The target is DNA polymerase III polC-type from Pseudomonadota.

Target sequence: MFHRIKNLFGGQKLARQKQRLSKPEYAYLFDTPLSKVPHEWVSLDLEMTGLNAKQDYILSVGAVGVRKESNGFVIDTDSALSLVCRPPVMPTHDTIVIHGLRPIDVDNGLSYDEMLTQLLPMLKNRPIIGFCVDMDMAFLNAIAKPFLGVELANKLVDVSRLYQQNQHRHDPSQVGQLPHLNQLLEEYQIPRLPAHNALNDAIMTAMLFTHLMKS

Starting minibinder sequence: MKILDEFKYPFKVKGKLYTWIVRILEDDNGKKSIAATVLLGDEVIADLPNKKEPDKAFQELFKLV

The two are predicted to dock like this:
């Protein structure tokens, strides 16, 4: 009884978001999932000019699919996206170079609408994996809401919080600050990809996810 | 040599399944080291005896993406 009531309320929220959707071709983003247990995820990372979604801009997007198979989780790099974006206000050349990009590539990058047309199909029926992922979603929703008329409704899996939850179960006295990504990469011996690349970070975050979900 | 921990990371790259197996090792003196084995399907295609080599080999694999 109570489980069915909770699912009904979740379906009502998605139905209201579909009613507000300005582009009906994206209605699939708000479908009720066929299963409560996901078998596919997308690991997402953004390179951004700062930490304020109202003042700062997305420079690049990295995304990679993760699938649960009979023998564990597989990172599907054939599904990978690596997109360079042109923000509406061009950042300084120094800011661009710090993020591992060339100013000419940002200048010739996708508009945010073009970036969304490539990214959004990948999000269909998939929870979004990230590291401190609320920040990334704030930036993404700042551009997705004007484009769609609503914010994205995907469930989020924050690897930093998943790690913290696993540490609490194994050592309840270990209650503290969220870790930095580099600390987790070292702890789980994640082979390093070059820094300042959104796709590389999405892949390394996906590797953390696959390990943390097994333990 | 004693295996302290083992991490398995399967990737699909251009239709092929690679598995990156990373091990933390301890010698008789308690000194830790890191080694990796790379599988293609079930076949061992590389053994990488230290941490720096796994990073380089991993970066080469992902140049194909």
């Amino acid at each position: 009884m109570f489980h069915r009531i909770k699912n009904l309320f979740g379906g009502q929220k998605l139905a209201r978001q579909k009613q507000r959707l300005s582009k009906p071709e994206y209605a699939y983003l708000f479908d009720t999932p066929l299963s409560k247990v996901p078998h596919e995820w997308v690991s997402l990372d953004l390179e951004m000019t700062g930490l304020n979604a109202k003042q700062d801009y997305i420079l690049s997007v990295g995304a990679v699919g993760v699938r649960k198979e009979s023998n564990g989780f597989v990172i599907d790099t054939d599904s990978a996206l690596s997109l360079v974006c042109r923000p509406p206000v061009m950042p300084t050349h120094d800011t661009i170079v710090i993020h591992g990009l060339r100013p000419i590539d940002v200048d010739n990058g996708l508009s945010y609408d073009e970036m969304l047309t490539q990214l959004l199909p990948m999000l269909k029926n998939r929870p979004i994996i990230g590291f401190c992922v609320d920040m990334d979603m704030a930036f993404l929703n700042a551009i997705a809401k004007p484009f769609l008329g609503v914010e994205l409704a995907n469930k989020l899996v924050d690897v930093s919080r998943l790690y913290q939850q696993n540490q609490h179960r194994h050592d309840p006295s270990q209650v503290g600050q969220l870790p930095h990504l580099n600390q987790l990469l070292e702890e789980y011996q994640i082979p390093r990809l070059p820094a300042h690349n959104a796709l590389n970070d999405a892949i390394m975050t996906a590797m953390l996810f696959t390990h943390l979900m097994k333990s | 040599m004693k295996i302290l921990d083992e991490f398995k990371y399967p990737f699909k790259v251009k239709g092929k399944l690679y598995t990156w197996i990373v091990r933390i090792l301890e010698d008789d003196n308690g000194k830790k080291s890191i080694a990796a084995t790379v599988l293609l399907g079930d076949e061992v295609i590389a053994d990488l005896p230290n941490k720096k080599e796994p990073d380089k080999a991993f970066q080469e694999l992902f140049k194909l993406v």

All structures here are predicted, and every change in binding is a computational model's judgement of them rather than a measurement.

## Variant 1: F11->I

F11, on the binder's first strand, rests against target I75 and M207. What does F11->I do?

The modelled interaction gets stronger, and this variant becomes the incumbent, the design on which further edits are made. I11 touches the same residues, while binder Y9 gains contact with target P191. A compact, branched side chain probably fits this hydrophobic spot better than a ring.

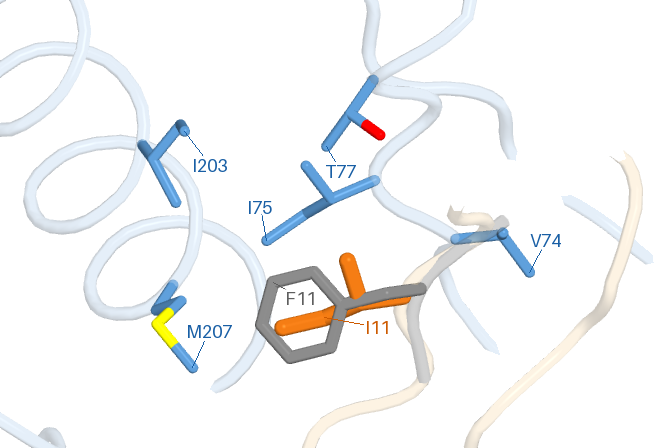
F11->I, with the old side chain in gray, the new one in orange, and target V74, I75, T77, I203 and M207 in blue. Here and below, any dashes link polar atoms that lie close in one sampled model; a bond that most other predictions lack is treated as absent in the text.

## Variant 2: F7->N

On the same strand, binder F7 lies against target Y188, Q189 and H211. How does the polar edit F7->N fare?

The modelled interaction is about as strong as before, so F7 stays. N7 hydrogen-bonds to H211, but the ring's contacts disappear, as does the hydrogen bond from binder Y9 to the Y188 backbone. Gain and loss may cancel.

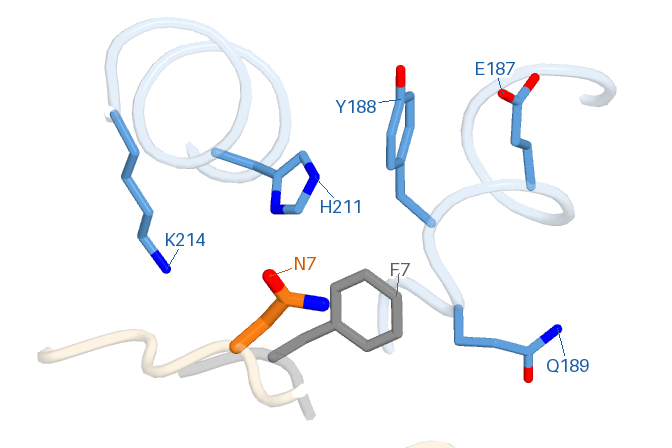
F7->N beside target Y188, Q189, H211 and K214.

## Variant 3: K12->H

Binder K12, in the first strand, pairs its backbone with target I75 and T77, touches D76 and sits near the like-charged R67. What follows from K12->H?

The edit weakens the modelled interaction and is dropped. H12 keeps the backbone pairing, hydrogen-bonds to R67 and adds contact with target V74. These changes look favorable, so the contacts do not explain the result.

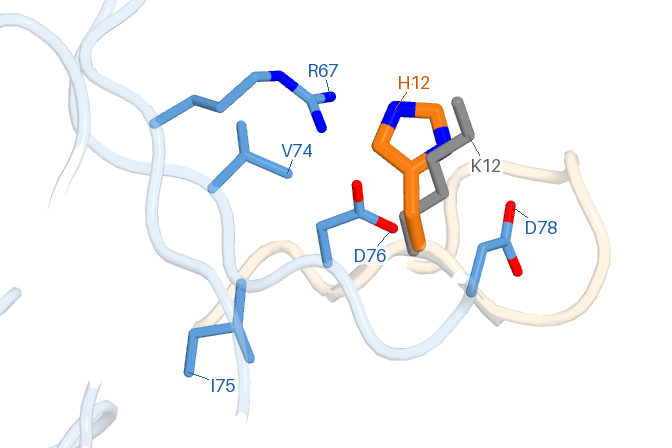
K12->H with target R67, V74, I75 and D76.

## Variant 4: I24->Y

I24, on the binder's second strand, touches target Q189. Does the larger side chain of I24->Y make a difference?

The modelled interaction holds level, and the incumbent stands. Y24 only grazes Q189, and binder V22 loses its contact there. Close packing at this spot may matter little.

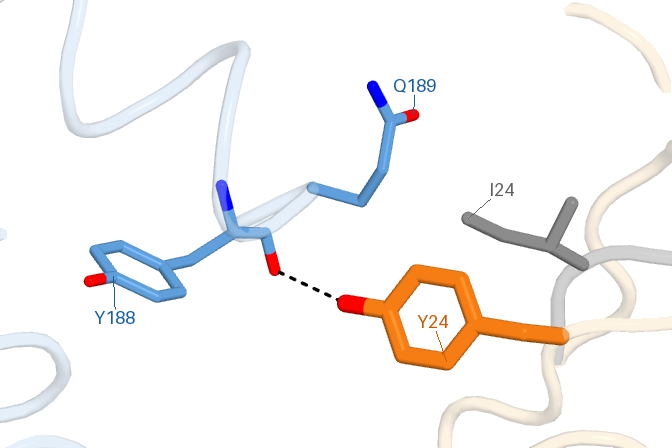
I24->Y next to target Y188 and Q189.

## Variant 5: F7->T

The incumbent still has F7 against target Y188, Q189 and H211. What happens with F7->T?

This time the modelled interaction strengthens, and T7 is carried forward. It both touches and hydrogen-bonds to target H211 and K214. K214 also gains a salt bridge with binder D5 and a hydrogen bond to the backbone of binder E6, while binder Y9 trades target Y188 and P191 for T210. Threonine suits strands and may align this stretch with K214 in a way asparagine does not.

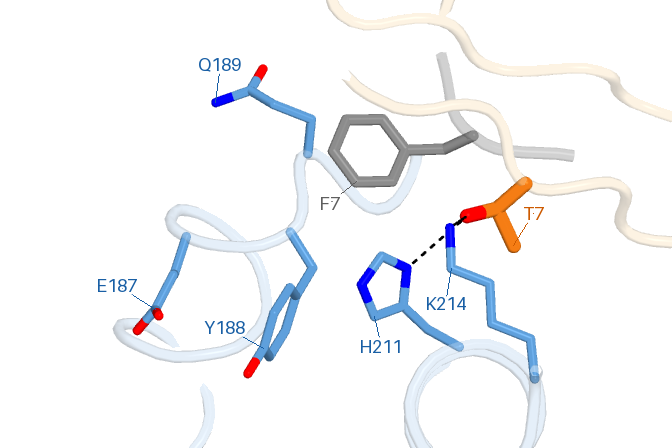
F7->T among target Y188, Q189, H211 and K214.

## Variant 6: Q59->G

From the binder's helix, Q59 hydrogen-bonds to the backbone of target R192 and lies against L193 and P194. What is the effect of Q59->G?

The modelled interaction becomes far weaker, so Q59 stays. G59 scarcely reaches L193, and binder T7 and Y9 lose their packing against target K214 and T210, respectively. Removing the side chain likely releases a hold on this target loop, and glycine may also destabilize the helix.

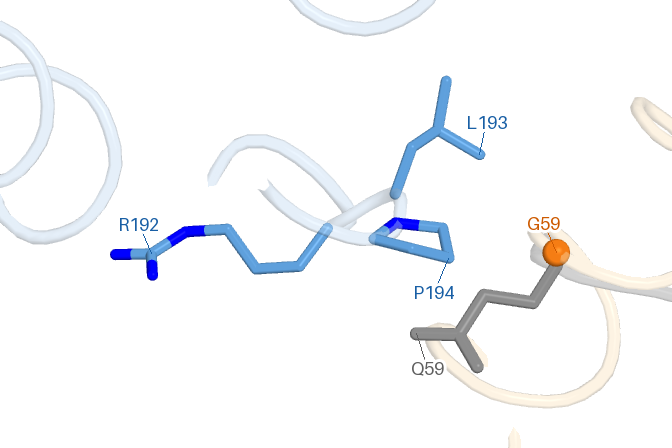
Q59->G facing target R192, L193 and P194.

## Variant 7: V22->Y

V22, on the binder's second strand, contacts target P191. How does V22->Y compare with the incumbent?

It gives a weaker modelled interaction and is set aside. Y22 touches P191 and Q189 and hydrogen-bonds to the Q189 backbone. However, packing is lost between binder T7 and target K214, and between binder P10 and target F73. The bulky ring may win local contacts by displacing the first strand.

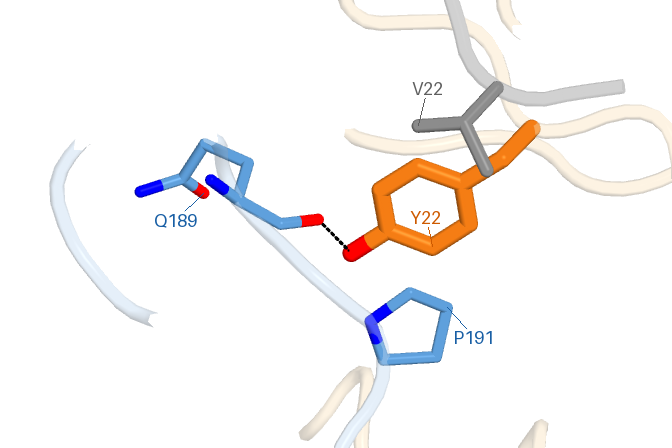
V22->Y near target Q189 and P191.

## Variant 8: E6->Q

Binder E6, in the first strand, hydrogen-bonds through its backbone to target K214. Does removing its charge with E6->Q matter?

There is no appreciable change in the modelled interaction, and E6 remains. Q6 makes the same backbone bond, which presumably depends little on the side chain.

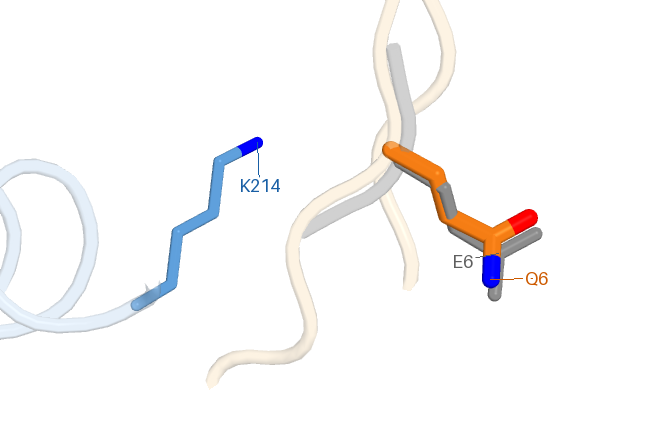
E6->Q alongside target K214.

## Variant 9: P54->Y

P54, in the binder's helix, has no consistent contact with the target. What comes of P54->Y?

A stronger modelled interaction makes this the new incumbent. Y54 lies against target P191, and binder K51 now touches target Q189 and hydrogen-bonds to the I190 backbone. Aromatic rings sit well against proline, which probably contributes, though removing the binder's proline may also let the helix settle differently.

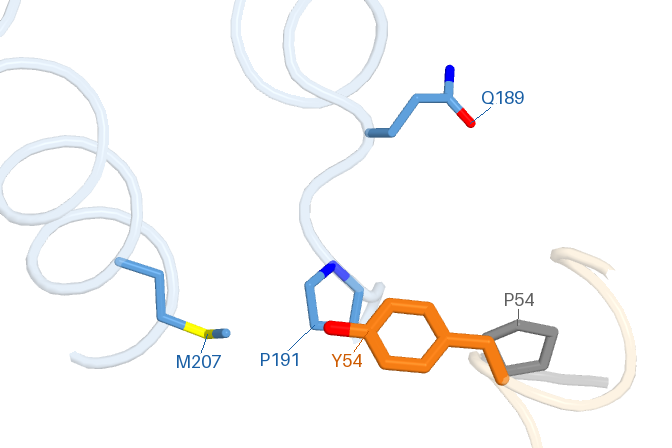
P54->Y with target Q189, P191 and M207.

## Variant 10: P10->Y

In the first strand, binder P10 touches target N71, F73 and V74 and shares a backbone hydrogen bond with I75. Where does P10->Y lead?

The modelled interaction stays much the same, so P10 is retained. Y10 adds contact with target G72 and a hydrogen bond to the N71 backbone. Possibly offsetting this, binder I11 loses target I75, and binder K51 loses its bond to target I190.

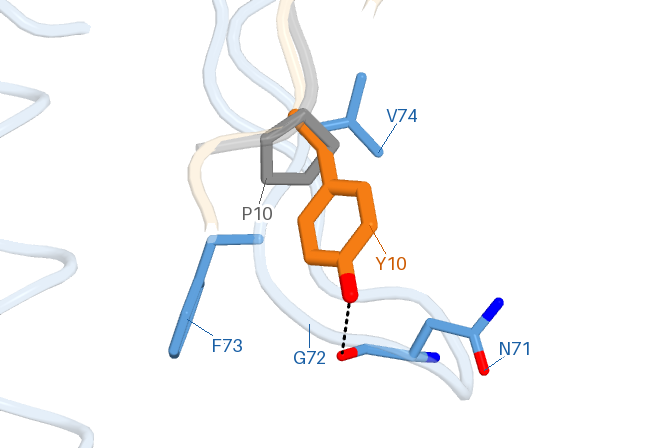
P10->Y beside target N71, G72, F73 and V74.

## Variant 11: Y54->W

Binder Y54 rests on target P191. What does the larger ring of Y54->W bring?

It leaves the modelled interaction essentially unchanged, and Y54 stays. W54 keeps the P191 contact and hydrogen-bonds to the backbone of target Q189, but binder K51 and D55 lose their bonds to the same loop. The extra bulk seems to exchange one set of contacts for another.

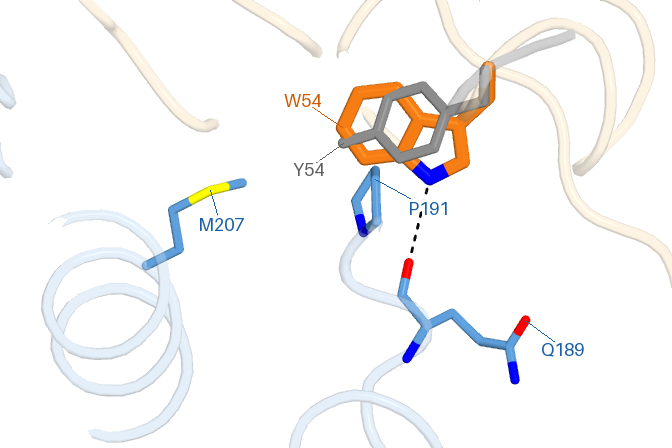
Y54->W near target Q189, P191 and M207.

## Variant 12: T7->N

Binder T7 hydrogen-bonds to target H211 and touches both H211 and K214. How does T7->N turn out?

The modelled interaction gets weaker, and the incumbent keeps T7. N7 retains only the hydrogen bond. Binder D5 loses its salt bridge to K214, and binder Y9 parts from target T210. As in variant 2, bonding to H211 appears insufficient, suggesting that threonine's branched shape matters too.

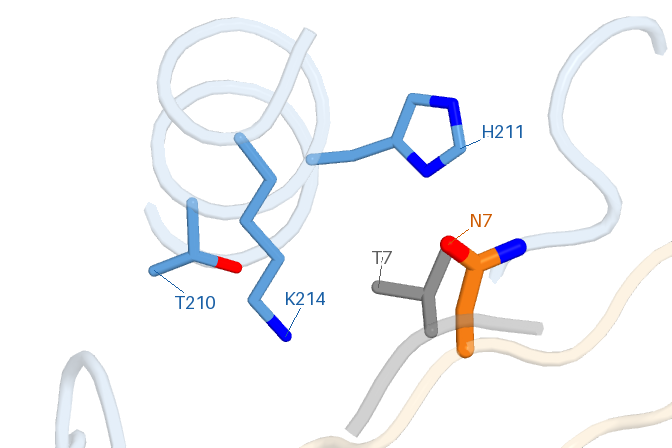
T7->N facing target T210, H211 and K214.

## Variant 13: Y54->F

Y54->F removes the hydroxyl from the binder ring that lies on target P191. What is the consequence?

The modelled interaction is comparable, so the edit is not adopted. F54 still contacts P191. With tyrosine, tryptophan and phenylalanine performing alike, the useful feature is probably the aromatic surface.

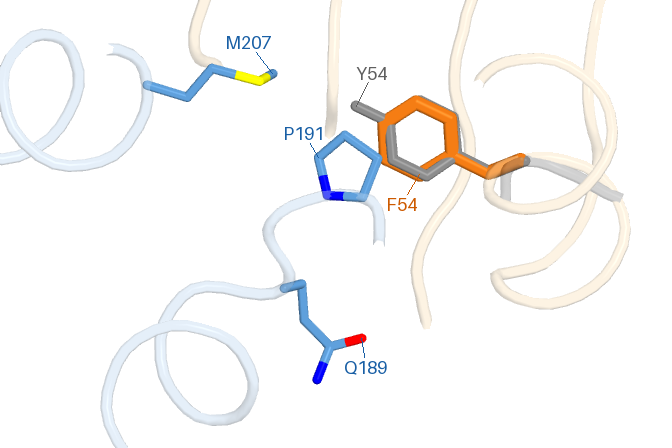
Y54->F alongside target Q189, P191 and M207.

## Variant 14: I11->Y

Binder I11 sits against target I75 and M207. What results from I11->Y?

The modelled interaction weakens sharply, and I11 is kept. Y11 touches the same pair, but binder K51 and D55 lose their hydrogen bonds to the target backbone at I190 and R192. Since phenylalanine also trails isoleucine, a ring may crowd this site, and placing a hydroxyl among hydrophobic neighbors could add to the cost.

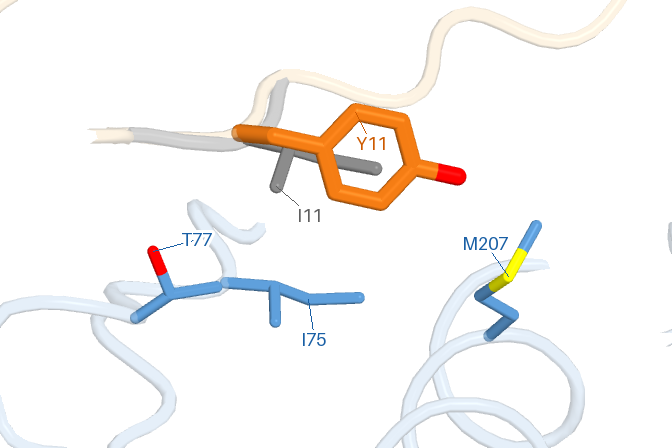
I11->Y among target I75, T77 and M207.

## Variant 15: F62->N

F62, late in the binder's helix, contacts target T77, L193 and I203. How does the design respond to F62->N?

The modelled interaction holds steady, and F62 remains. N62 still touches L193 and hydrogen-bonds to target N200, while binder F58 picks up I203. Together these may compensate for the missing ring.

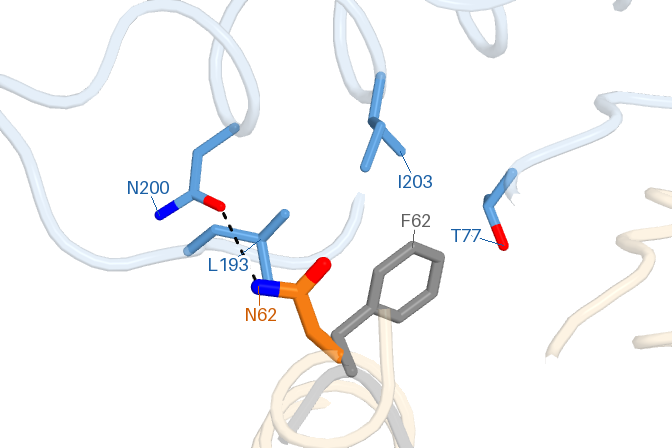
F62->N with target T77, L193, N200 and I203.

## Variant 16: I34->V

I34, on the binder's third strand, touches target Q189. What does shortening it through I34->V do?

The modelled interaction grows stronger, and V34 joins the incumbent. It still touches Q189, and no other contact changes, so the contacts offer no explanation for the gain.

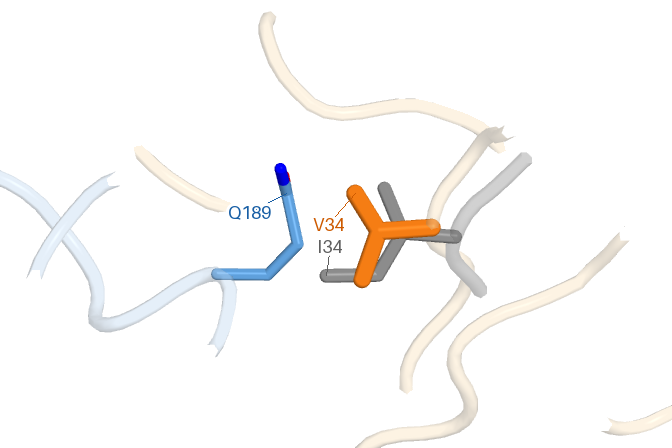
I34->V next to target Q189.

## What the predictions favor

The best design overall is variant 16, which carries F7->T, F11->I, I34->V and P54->Y. Its modelled interaction is far stronger than that of the starting design, and its interface is predicted with confidence.

Final sequence: MKILDETKYPIKVKGKLYTWIVRILEDDNGKKSVAATVLLGDEVIADLPNKKEYDKAFQELFKLV

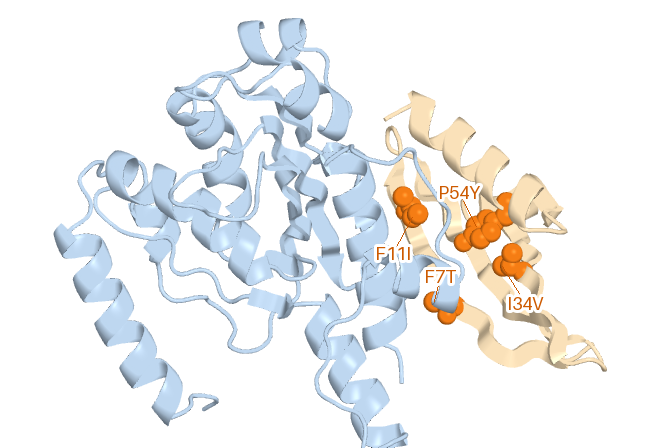
The whole final complex, with the target in pale blue, the binder in pale orange and the side chains that differ from the start as orange spheres.

The predictions favor a binder whose first strand pairs with the target backbone at I75 and T77 through positions 10 and 12. Along that strand, position 11 does best with compact, hydrophobic isoleucine against target I75 and M207. Position 7 does best with threonine, which meets target H211 and K214 while binder D5 forms a salt bridge nearby. Lysine is preferred to histidine at 12 and, on the third strand, valine to isoleucine at 34, both for unclear reasons.

The binder's helix holds the target loop from Q189 to L193. Here the predictions favor an aromatic ring at 54 against P191 and glutamine at 59 reaching the R192 backbone. Binder Y9, D55 and F58 also contact this loop, but no variant tests them. Binder positions 6, 10, 24 and 62 each tolerate the one alternative tried.

The edits to avoid, by these predictions, are above all tyrosine at binder position 11 and glycine at 59, followed by tyrosine at 22, histidine at 12 and asparagine in place of threonine at 7.